# Mutating a two-helix minibinder against a cyclic nucleotide-binding domain

The target is a cyclic nucleotide-binding domain-containing protein from Pseudochelatococcus lubricantis, and the sequence here may be just one domain of it. The site runs along a long helix near the C terminus and extends onto a neighboring short helix and loops, mixing hydrophobic side chains with arginines.

Target sequence: MALNDEITVLSSLPALRGFEQGALRRIALSVQTRILRAGDTLYRRGEAAEGAYVVMSGEIALVDAAGNTVALARPGDMLGELALLIEIEWRETATARRSASVMRVSRALMRRILGEFPASAAAFQVEIAGRVSALSGELERVRQSLLALDGAAPGGDETMGAAP

The binder is a 63-residue miniprotein with two helices.

Starting design: MSKKKREKLLEKAEHASHRLRKELEEQKKKGNPNPEKNFRELARLAYKEFDEFMEELEKAEKE

Computed backbone of the complex, before any changes:
Amino acid sequence: MALNDEITVLSSLPALRGFEQGALRRIALSVQTRILRAGDTLYRRGEAAEGAYVVMSGEIALVDAAGNTVALARPGDMLGELALLIEIEWRETATARRSASVMRVSRALMRRILGEFPASAAAFQVEIAGRVSALSGELERVRQSLLALDGAAPGGDETMGAAP
Amino acid sequence: MSKKKREKLLEKAEHASHRLRKELEEQKKKGNPNPEKNFRELARLAYKEFDEFMEELEKAEKE
Repeated sequence: MALNDEITVLSSLPALRGFEQGALRRIALSVQTRILRAGDTLYRRGEAAEGAYVVMSGEIALVDAAGNTVALARPGDMLGELALLIEIEWRETATARRSASVMRVSRALMRRILGEFPASAAAFQVEIAGRVSALSGELERVRQSLLALDGAAPGGDETMGAAP
Repeated sequence: MSKKKREKLLEKAEHASHRLRKELEEQKKKGNPNPEKNFRELARLAYKEFDEFMEELEKAEKE
């Protein structure tokens, strides 16, 4: 993978929006590339995430606890954005659908970058605050879905259309 | 999922959403002299509330 290709992908990531070019170059020079064959597991649900992964080629399936594929990660997608800042656990198991390559961006690397590049640190704060707001929105959407089930639940009120 | 479990989850979702909204507003008010630390702590709170809620939702759906 050529360094310019890695910098190009990193510059397109929402998590790194507004990062200084020097910061992106330092990240690209320090990332670890991992090659996966079809069926290889990248990480398992419940494992501690020590950083994020960026899909460079191929396709990664995210599988929930019930065994259902709930998402596909494609080239240019990042897995584990919050792991760049804090300790989290993976909520899904990630498995390569076919031959794939990913870049690993460690939390330790990101901490050093944010300490060295103030404008990039400020940009990162904006993106993570947006991510926190998005999580709050997801909670609200789930709450609304649960309320809709109450309205449509067995033994519930099936005549909700009574209101004009 | 039972109606009782659904109501409990609704209460948890409301408390979590309210707490996150409150913390986001407090971050805006502080004009923070130590933004990196508070930012990390906000992210931890958001992750913890979300992860705990999703785990409870998964348990309720299995039953």

All structures and binding outcomes here are computed, and none is measured. Each candidate is compared with the parent sequence, the best design up to that point. Mutations are always in the binder.

## E55->V

E55->V is predicted to be neutral. The glutamate, on helix 2, only grazes target R91, and valine makes no lasting contact. Binder M54 also loses its packing against R91, at no evident cost. The parent sequence stays as it is.

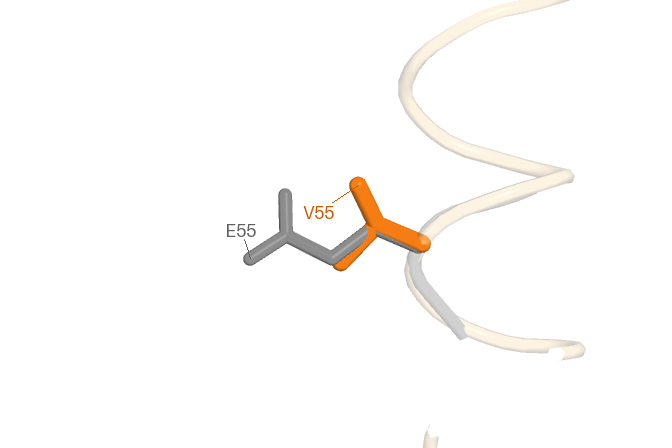
E55->V, with no target residue near enough to draw; close-ups show the old side chain in gray, the new one in orange and target residues in blue. These views use one predicted model apiece and draw its polar contacts as dashes; the text goes by what most predictions agree on, which may be fewer bonds.

## A13->W

The mutation A13->W is predicted to be deleterious and is dropped. Alanine on helix 1 rests against target R143, whereas with tryptophan the model cannot place the binder reliably. The large indole probably does not fit where a methyl group sits.

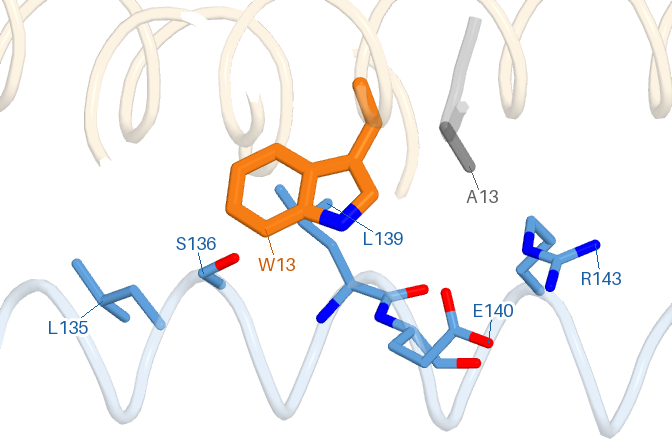
A13->W laid onto the parent's pose, near target L139, E140 and R143.

## R6->H + E36->L + R44->W

Together, R6->H + E36->L + R44->W are predicted to be deleterious. In the parent, R6 lies against target L146 and L149 and forms a salt bridge with D150. Binder E36 brushes target L114 and Q125, and binder R44 leans on target I86. The candidate has no dependable docked structure, and no single mutation can be blamed.

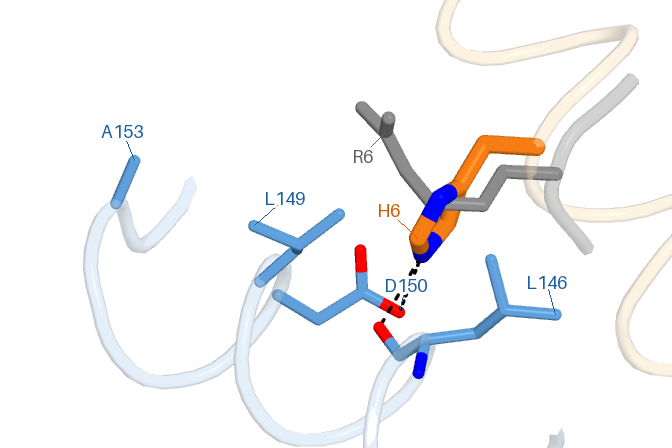
R6->H beside target L146, L149 and D150.

## S17->D

S17->D is predicted to be neutral. Serine on helix 1 sits at the fringe of target S136, L139 and E140, while aspartate hydrogen-bonds to S136. The cost of bringing a negative charge near E140 may offset that bond. Serine stays.

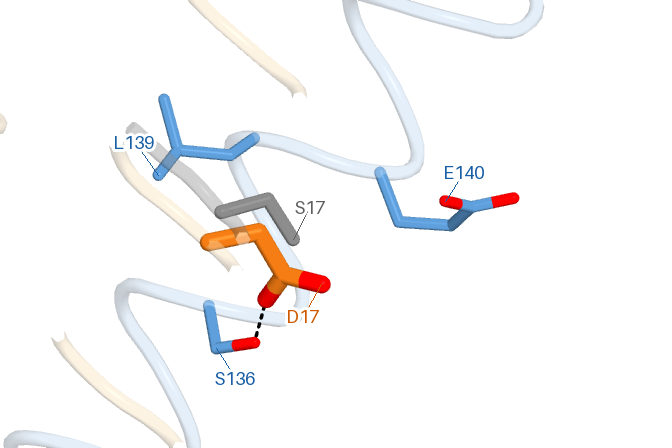
S17->D with target S136, L139 and E140.

## R6->P + S17->R + A46->H

The combination R6->P + S17->R + A46->H is predicted to be deleterious, and its placement on the target is uncertain. Proline removes the arginine that pairs with target D150 and may disturb helix 1. Arginine adds bulk near target S136, and histidine replaces a small alanine facing target V132. Any of these could be responsible, and none is kept.

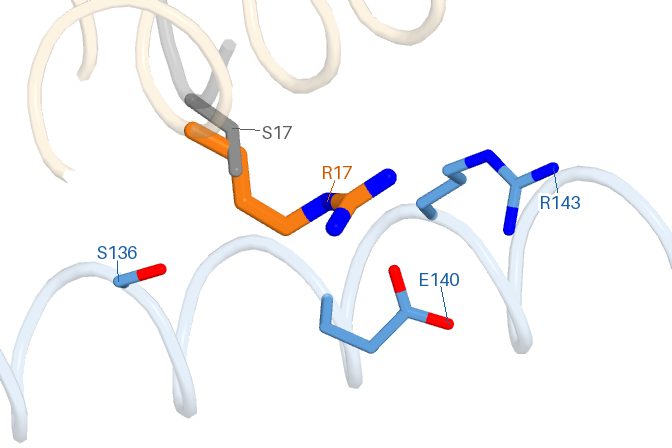
S17->R near target S136, E140 and R143.

## A13->D + F39->L + E55->Y

As a set, A13->D + F39->L + E55->Y is predicted to be neutral. D13 forms a salt bridge with target R143 and reaches L139. L39 covers the same target residues as phenylalanine (L85, F124, Q125 and I128), while Y55 makes no stable contact.

Elsewhere, binder S17 gains a hydrogen bond to target R143, but binder R21 comes close to that same positive charge. Gains and costs may cancel, and the parent sequence is unchanged.

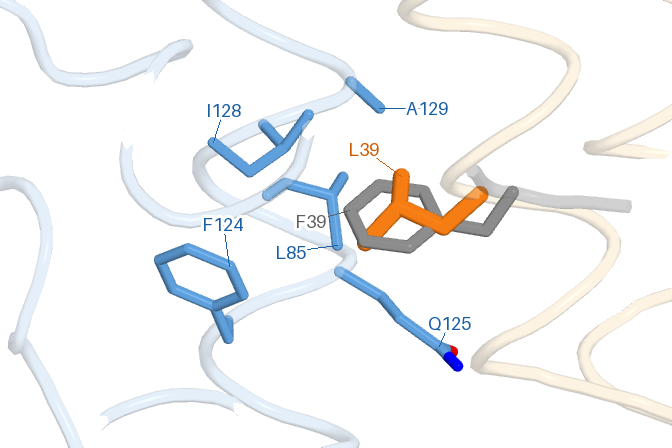
F39->L among target L85, F124, Q125 and I128.

## Y47->W + D51->S + E61->K

Y47->W + D51->S + E61->K is predicted to be beneficial. Y47, on helix 2, packs against target I86 and I88 and hydrogen-bonds to the backbone of E89. Tryptophan gives up that bond but keeps both isoleucines and extends to target R91. S51 loses the aspartate's salt bridge with R91, and position 61 has no persistent contact before or after.

A broad indole suits a patch of branched hydrocarbons bordered by an arginine, so it is a plausible contributor, though the gain belongs to the set. All three mutations enter the parent sequence.

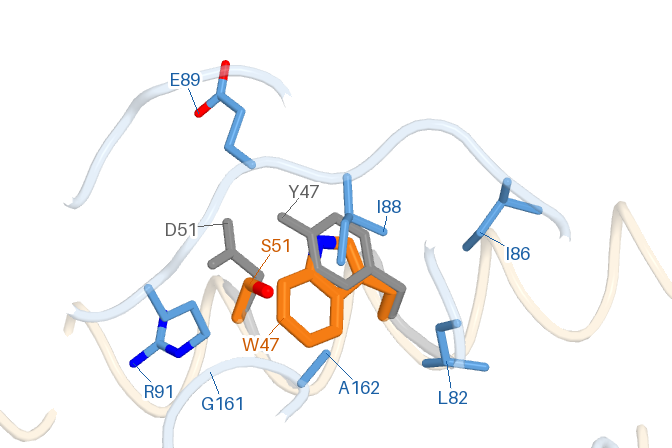
Y47->W and D51->S with target I86, I88, E89 and R91.

## R40->W

R40->W is predicted to be deleterious. Arginine on helix 2 rests on target L85, and tryptophan touches both L85 and R111. On helix 1, however, S17 loses its hydrogen bond to target S136 and L24 leaves target A129. The bulky ring may be shifting the whole binder.

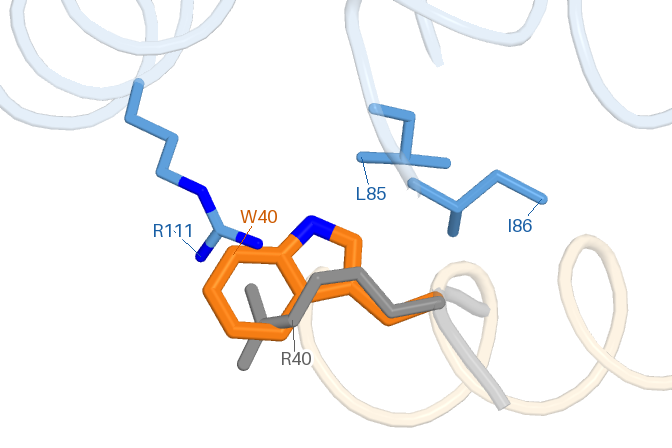
R40->W next to target L85, I86 and R111.

## R40->F

With R40->F, the change is again predicted to be deleterious. Phenylalanine meets target L85 just as arginine does, so the contacts do not explain the result. A rigid aromatic ring may simply fit this spot poorly. R40 remains.

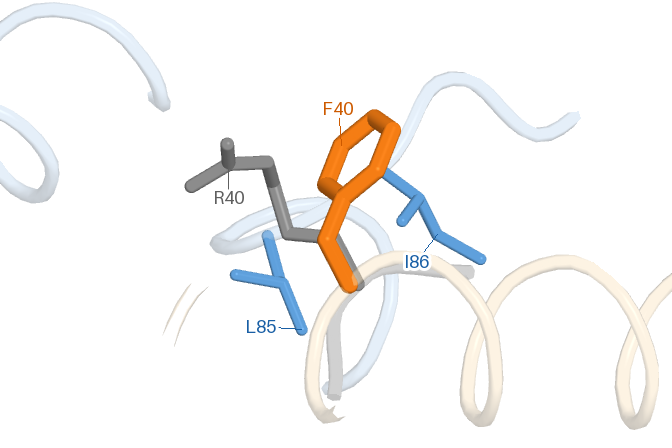
R40->F beside target L85 and I86.

## L20->I

L20->I is predicted to be strongly beneficial. Leucine on helix 1 contacts target S136, and isoleucine reaches V132 as well. Binder L24 lets go of target V132, while binder S17 now packs against target L139 and binder F50 against target R91.

The two side chains have the same size, but isoleucine branches closer to the backbone. That shape seems to seat the binder better along the target's long helix. I20 joins the parent sequence.

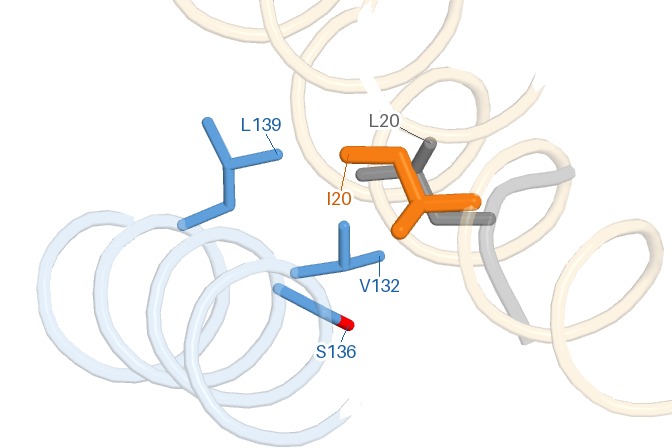
L20->I against target V132, S136 and L139.

## A43->E

The candidate carrying A43->E is predicted to be strongly deleterious. Alanine on helix 2 sits against target I86. Glutamate also reaches target L82 and I128 and forms a salt bridge with R131, but this puts a carboxylate in largely hydrophobic surroundings.

Farther along the helix, F50 and M54 come off target R91, and E58 loses its salt bridge with target R45. The likely costs are burying a charge and displacing helix 2, so alanine stays.

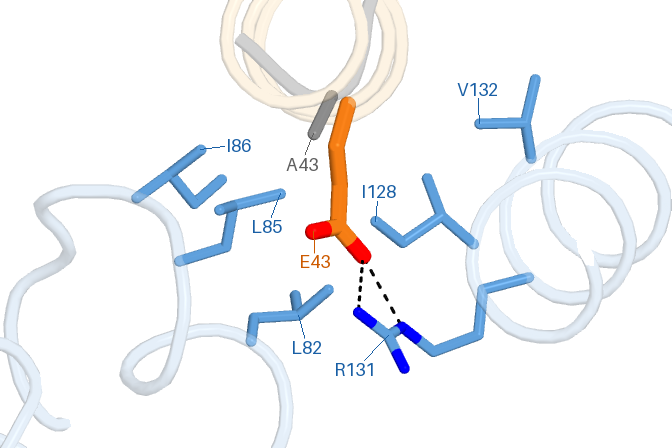
A43->E surrounded by target L82, I86, I128 and R131.

## I20->Y

I20->Y is predicted to be strongly deleterious. Tyrosine keeps target V132 and S136 and adds a hydrogen bond to S133, and binder F39 gains packing on target L85 and I128. But binder S17 loses its hold on target S136 and L139, and binder L24 leaves target A129. The ring probably props helix 1 away from the surface. Isoleucine is retained.

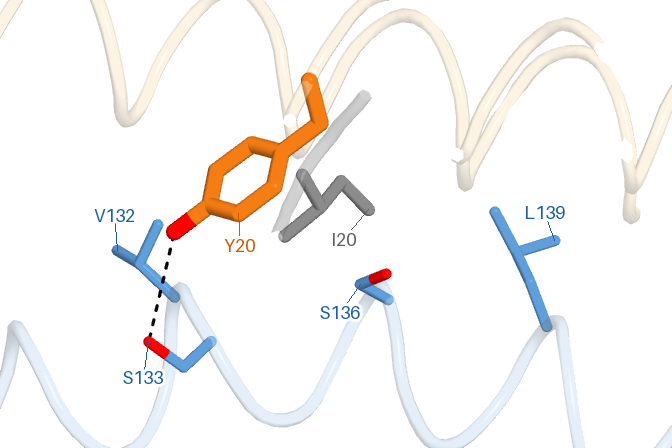
I20->Y with target V132, S133, S136 and L139.

## R6->Y

Taken alone, R6->Y is predicted to be deleterious. Tyrosine hydrogen-bonds to the target backbone at L146, L147 and D150, but gives up the salt bridge with D150 and the packing against L149. Binder L10 also slips off target R143. A flexible, charged arginine may suit this end of the site better than a stiff ring, and it stays.

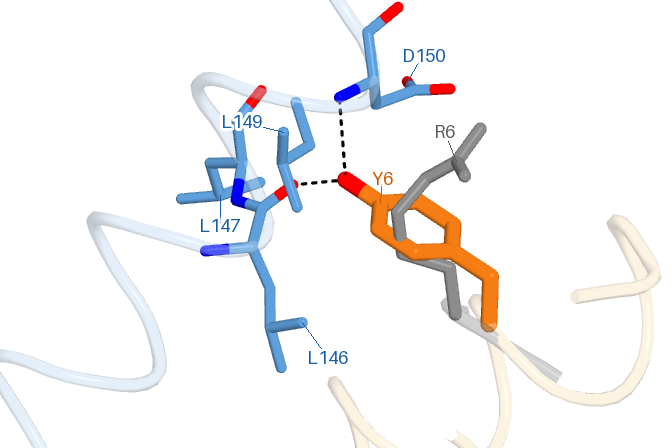
R6->Y near target L146, L147, L149 and D150.

## M54->D

M54->D is predicted to be strongly deleterious and is discarded. Methionine on helix 2 lies along target R91, and aspartate makes a salt bridge with it instead. Meanwhile, binder F50 loses R91 and binder E58 loses its salt bridges with target R45 and R91. The new charge appears to compete with E58 for the arginine, disrupting the arrangement around it.

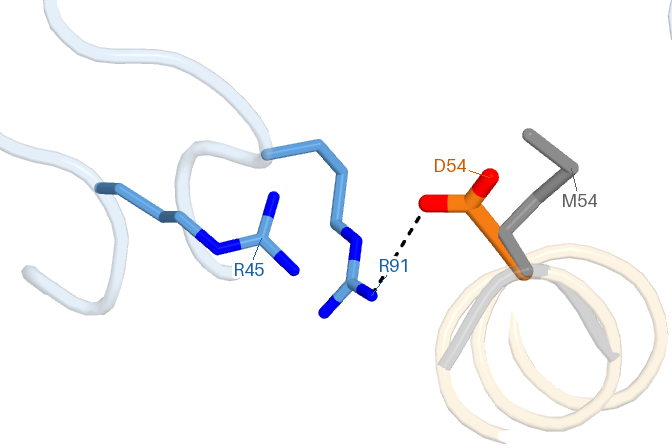
M54->D facing target R45 and R91.

## F50->Y

F50->Y is predicted to be neutral. Both rings, on helix 2, pack against target L135, E138 and L139. Tyrosine adds a hydrogen bond to E138 and loses contact with target R91, apparently an even trade. The parent sequence keeps phenylalanine.

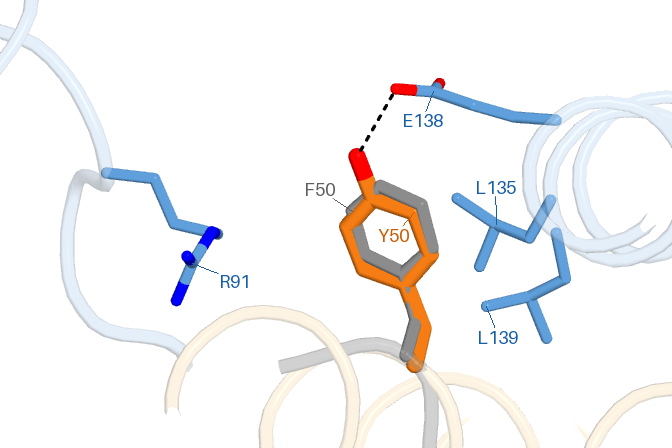
F50->Y among target R91, L135, E138 and L139.

## W47->A

Trimming the side chain with W47->A is predicted to be strongly deleterious. Tryptophan covers target I86, I88 and R91, while alanine only skims I86, I88 and L135. This single mutation supports a major role for a large side chain here, though it does not show how tryptophan compares with the original tyrosine. W47 stays.

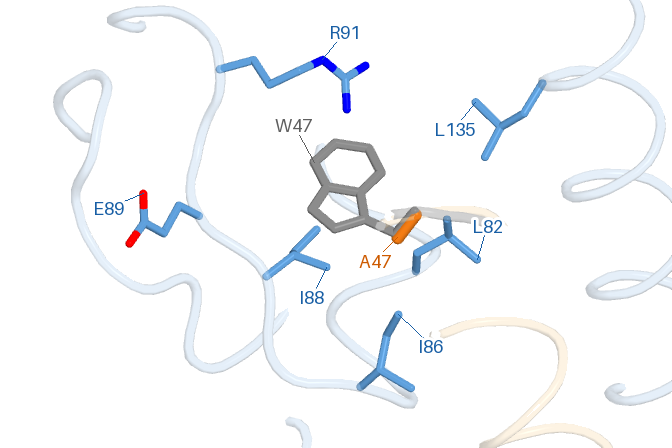
W47->A with target I86, I88, R91 and L135.

## R40->L + S51->W + M54->W

The trio R40->L + S51->W + M54->W is predicted to be strongly deleterious. L40 keeps target L85 but loses I86, and it removes a positive charge near target R111. W51 packs against target R91, while W54 loses the contact methionine has there.

Binder F50 also leaves R91, binder E58 parts from target R45, and binder S17 leaves target L139. The tryptophans may crowd the region around R91, but their effects cannot be separated from the leucine's. None is carried forward.

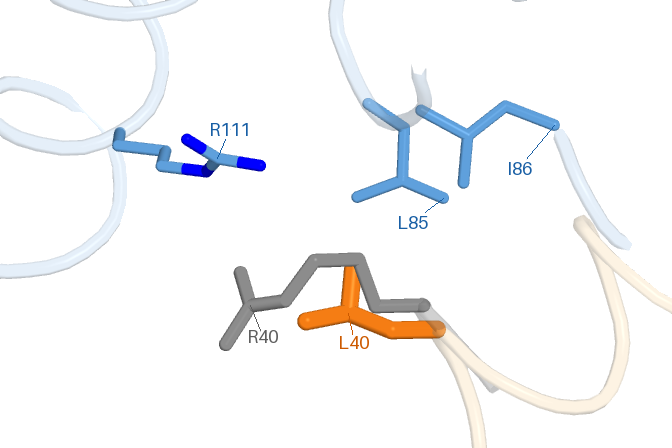
R40->L beside target L85, I86 and R111.

## R40->I

On its own, R40->I is predicted to be neutral. Isoleucine holds on to target L85 and loses I86, while removing the positive charge near target R111. Less repulsion may balance less packing. The position seems to tolerate this aliphatic side chain better than the aromatic ones, although those are tested on an earlier parent. Arginine stays.

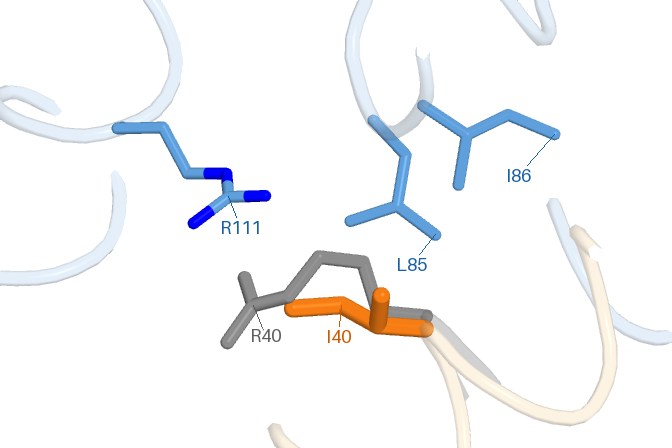
R40->I next to target L85, I86 and R111.

## L10->A

L10->A is predicted to be beneficial and is kept. Leucine on helix 1 contacts target R143, L146 and L147, and alanine retains both leucines. Binder E14 now packs against R143, and binder S17 gains a backbone hydrogen bond with target S136.

Binder R6 loses target L149 and its salt bridge with D150, but hydrogen-bonds to the backbone of L146, so that salt bridge appears dispensable. The smaller side chain may let helix 1 settle closer to the target.

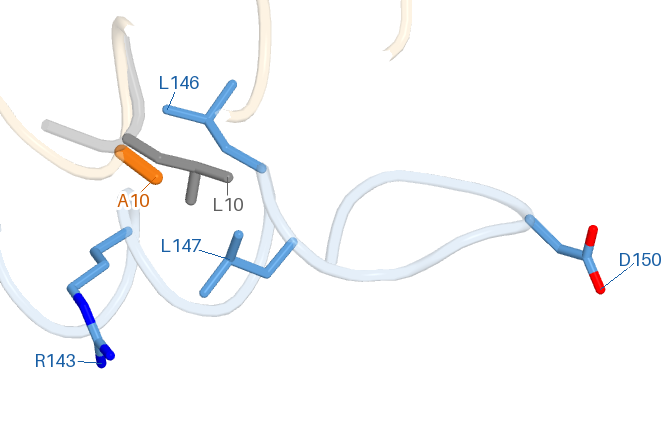
L10->A with target R143, L146, L147 and D150.

## The final design

The best design carries L10->A + L20->I + Y47->W + D51->S + E61->K. It is predicted to bind far better than the starting design, and its modelled interface is confident.

Final sequence: MSKKKREKLAEKAEHASHRIRKELEEQKKKGNPNPEKNFRELARLAWKEFSEFMEELEKAKKE

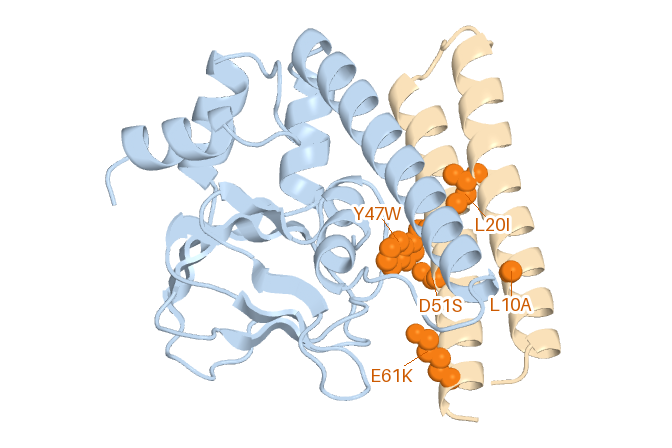
The final complex, with the target in pale blue, the binder in pale orange and side chains that differ from the start as orange spheres.

## What this target wants from a binder

On binder helix 1, the predictions favor compact side chains facing the target's long helix. That means alanine at 10 against target L146 and L147, a small residue at 13 against R143, and isoleucine at 20 by S136. Serine at 17 supplies hydrogen bonding to target S136, and aspartate does about as well. Arginine is preferred to tyrosine at position 6.

On helix 2, they favor a large aromatic at 47, with tryptophan covering target I86, I88 and R91, and phenylalanine or tyrosine at 50 against target L135, E138 and L139. Alanine suits position 43 beside target I86, and arginine or isoleucine suits 40. Methionine at 54 and glutamate at 58 complete the arrangement around target R91 and R45. Binder L42, A46 and F53 add hydrophobic packing on target V132, L139 and V142, though none is tested alone.

The predictions argue against aromatic bulk at binder positions 13, 20 and 40, acidic residues at 43 and 54, and shrinking 47 to alanine. A new salt bridge or hydrogen bond often comes with lost contacts elsewhere, so the modelled results favor side chains that let both helices sit well together.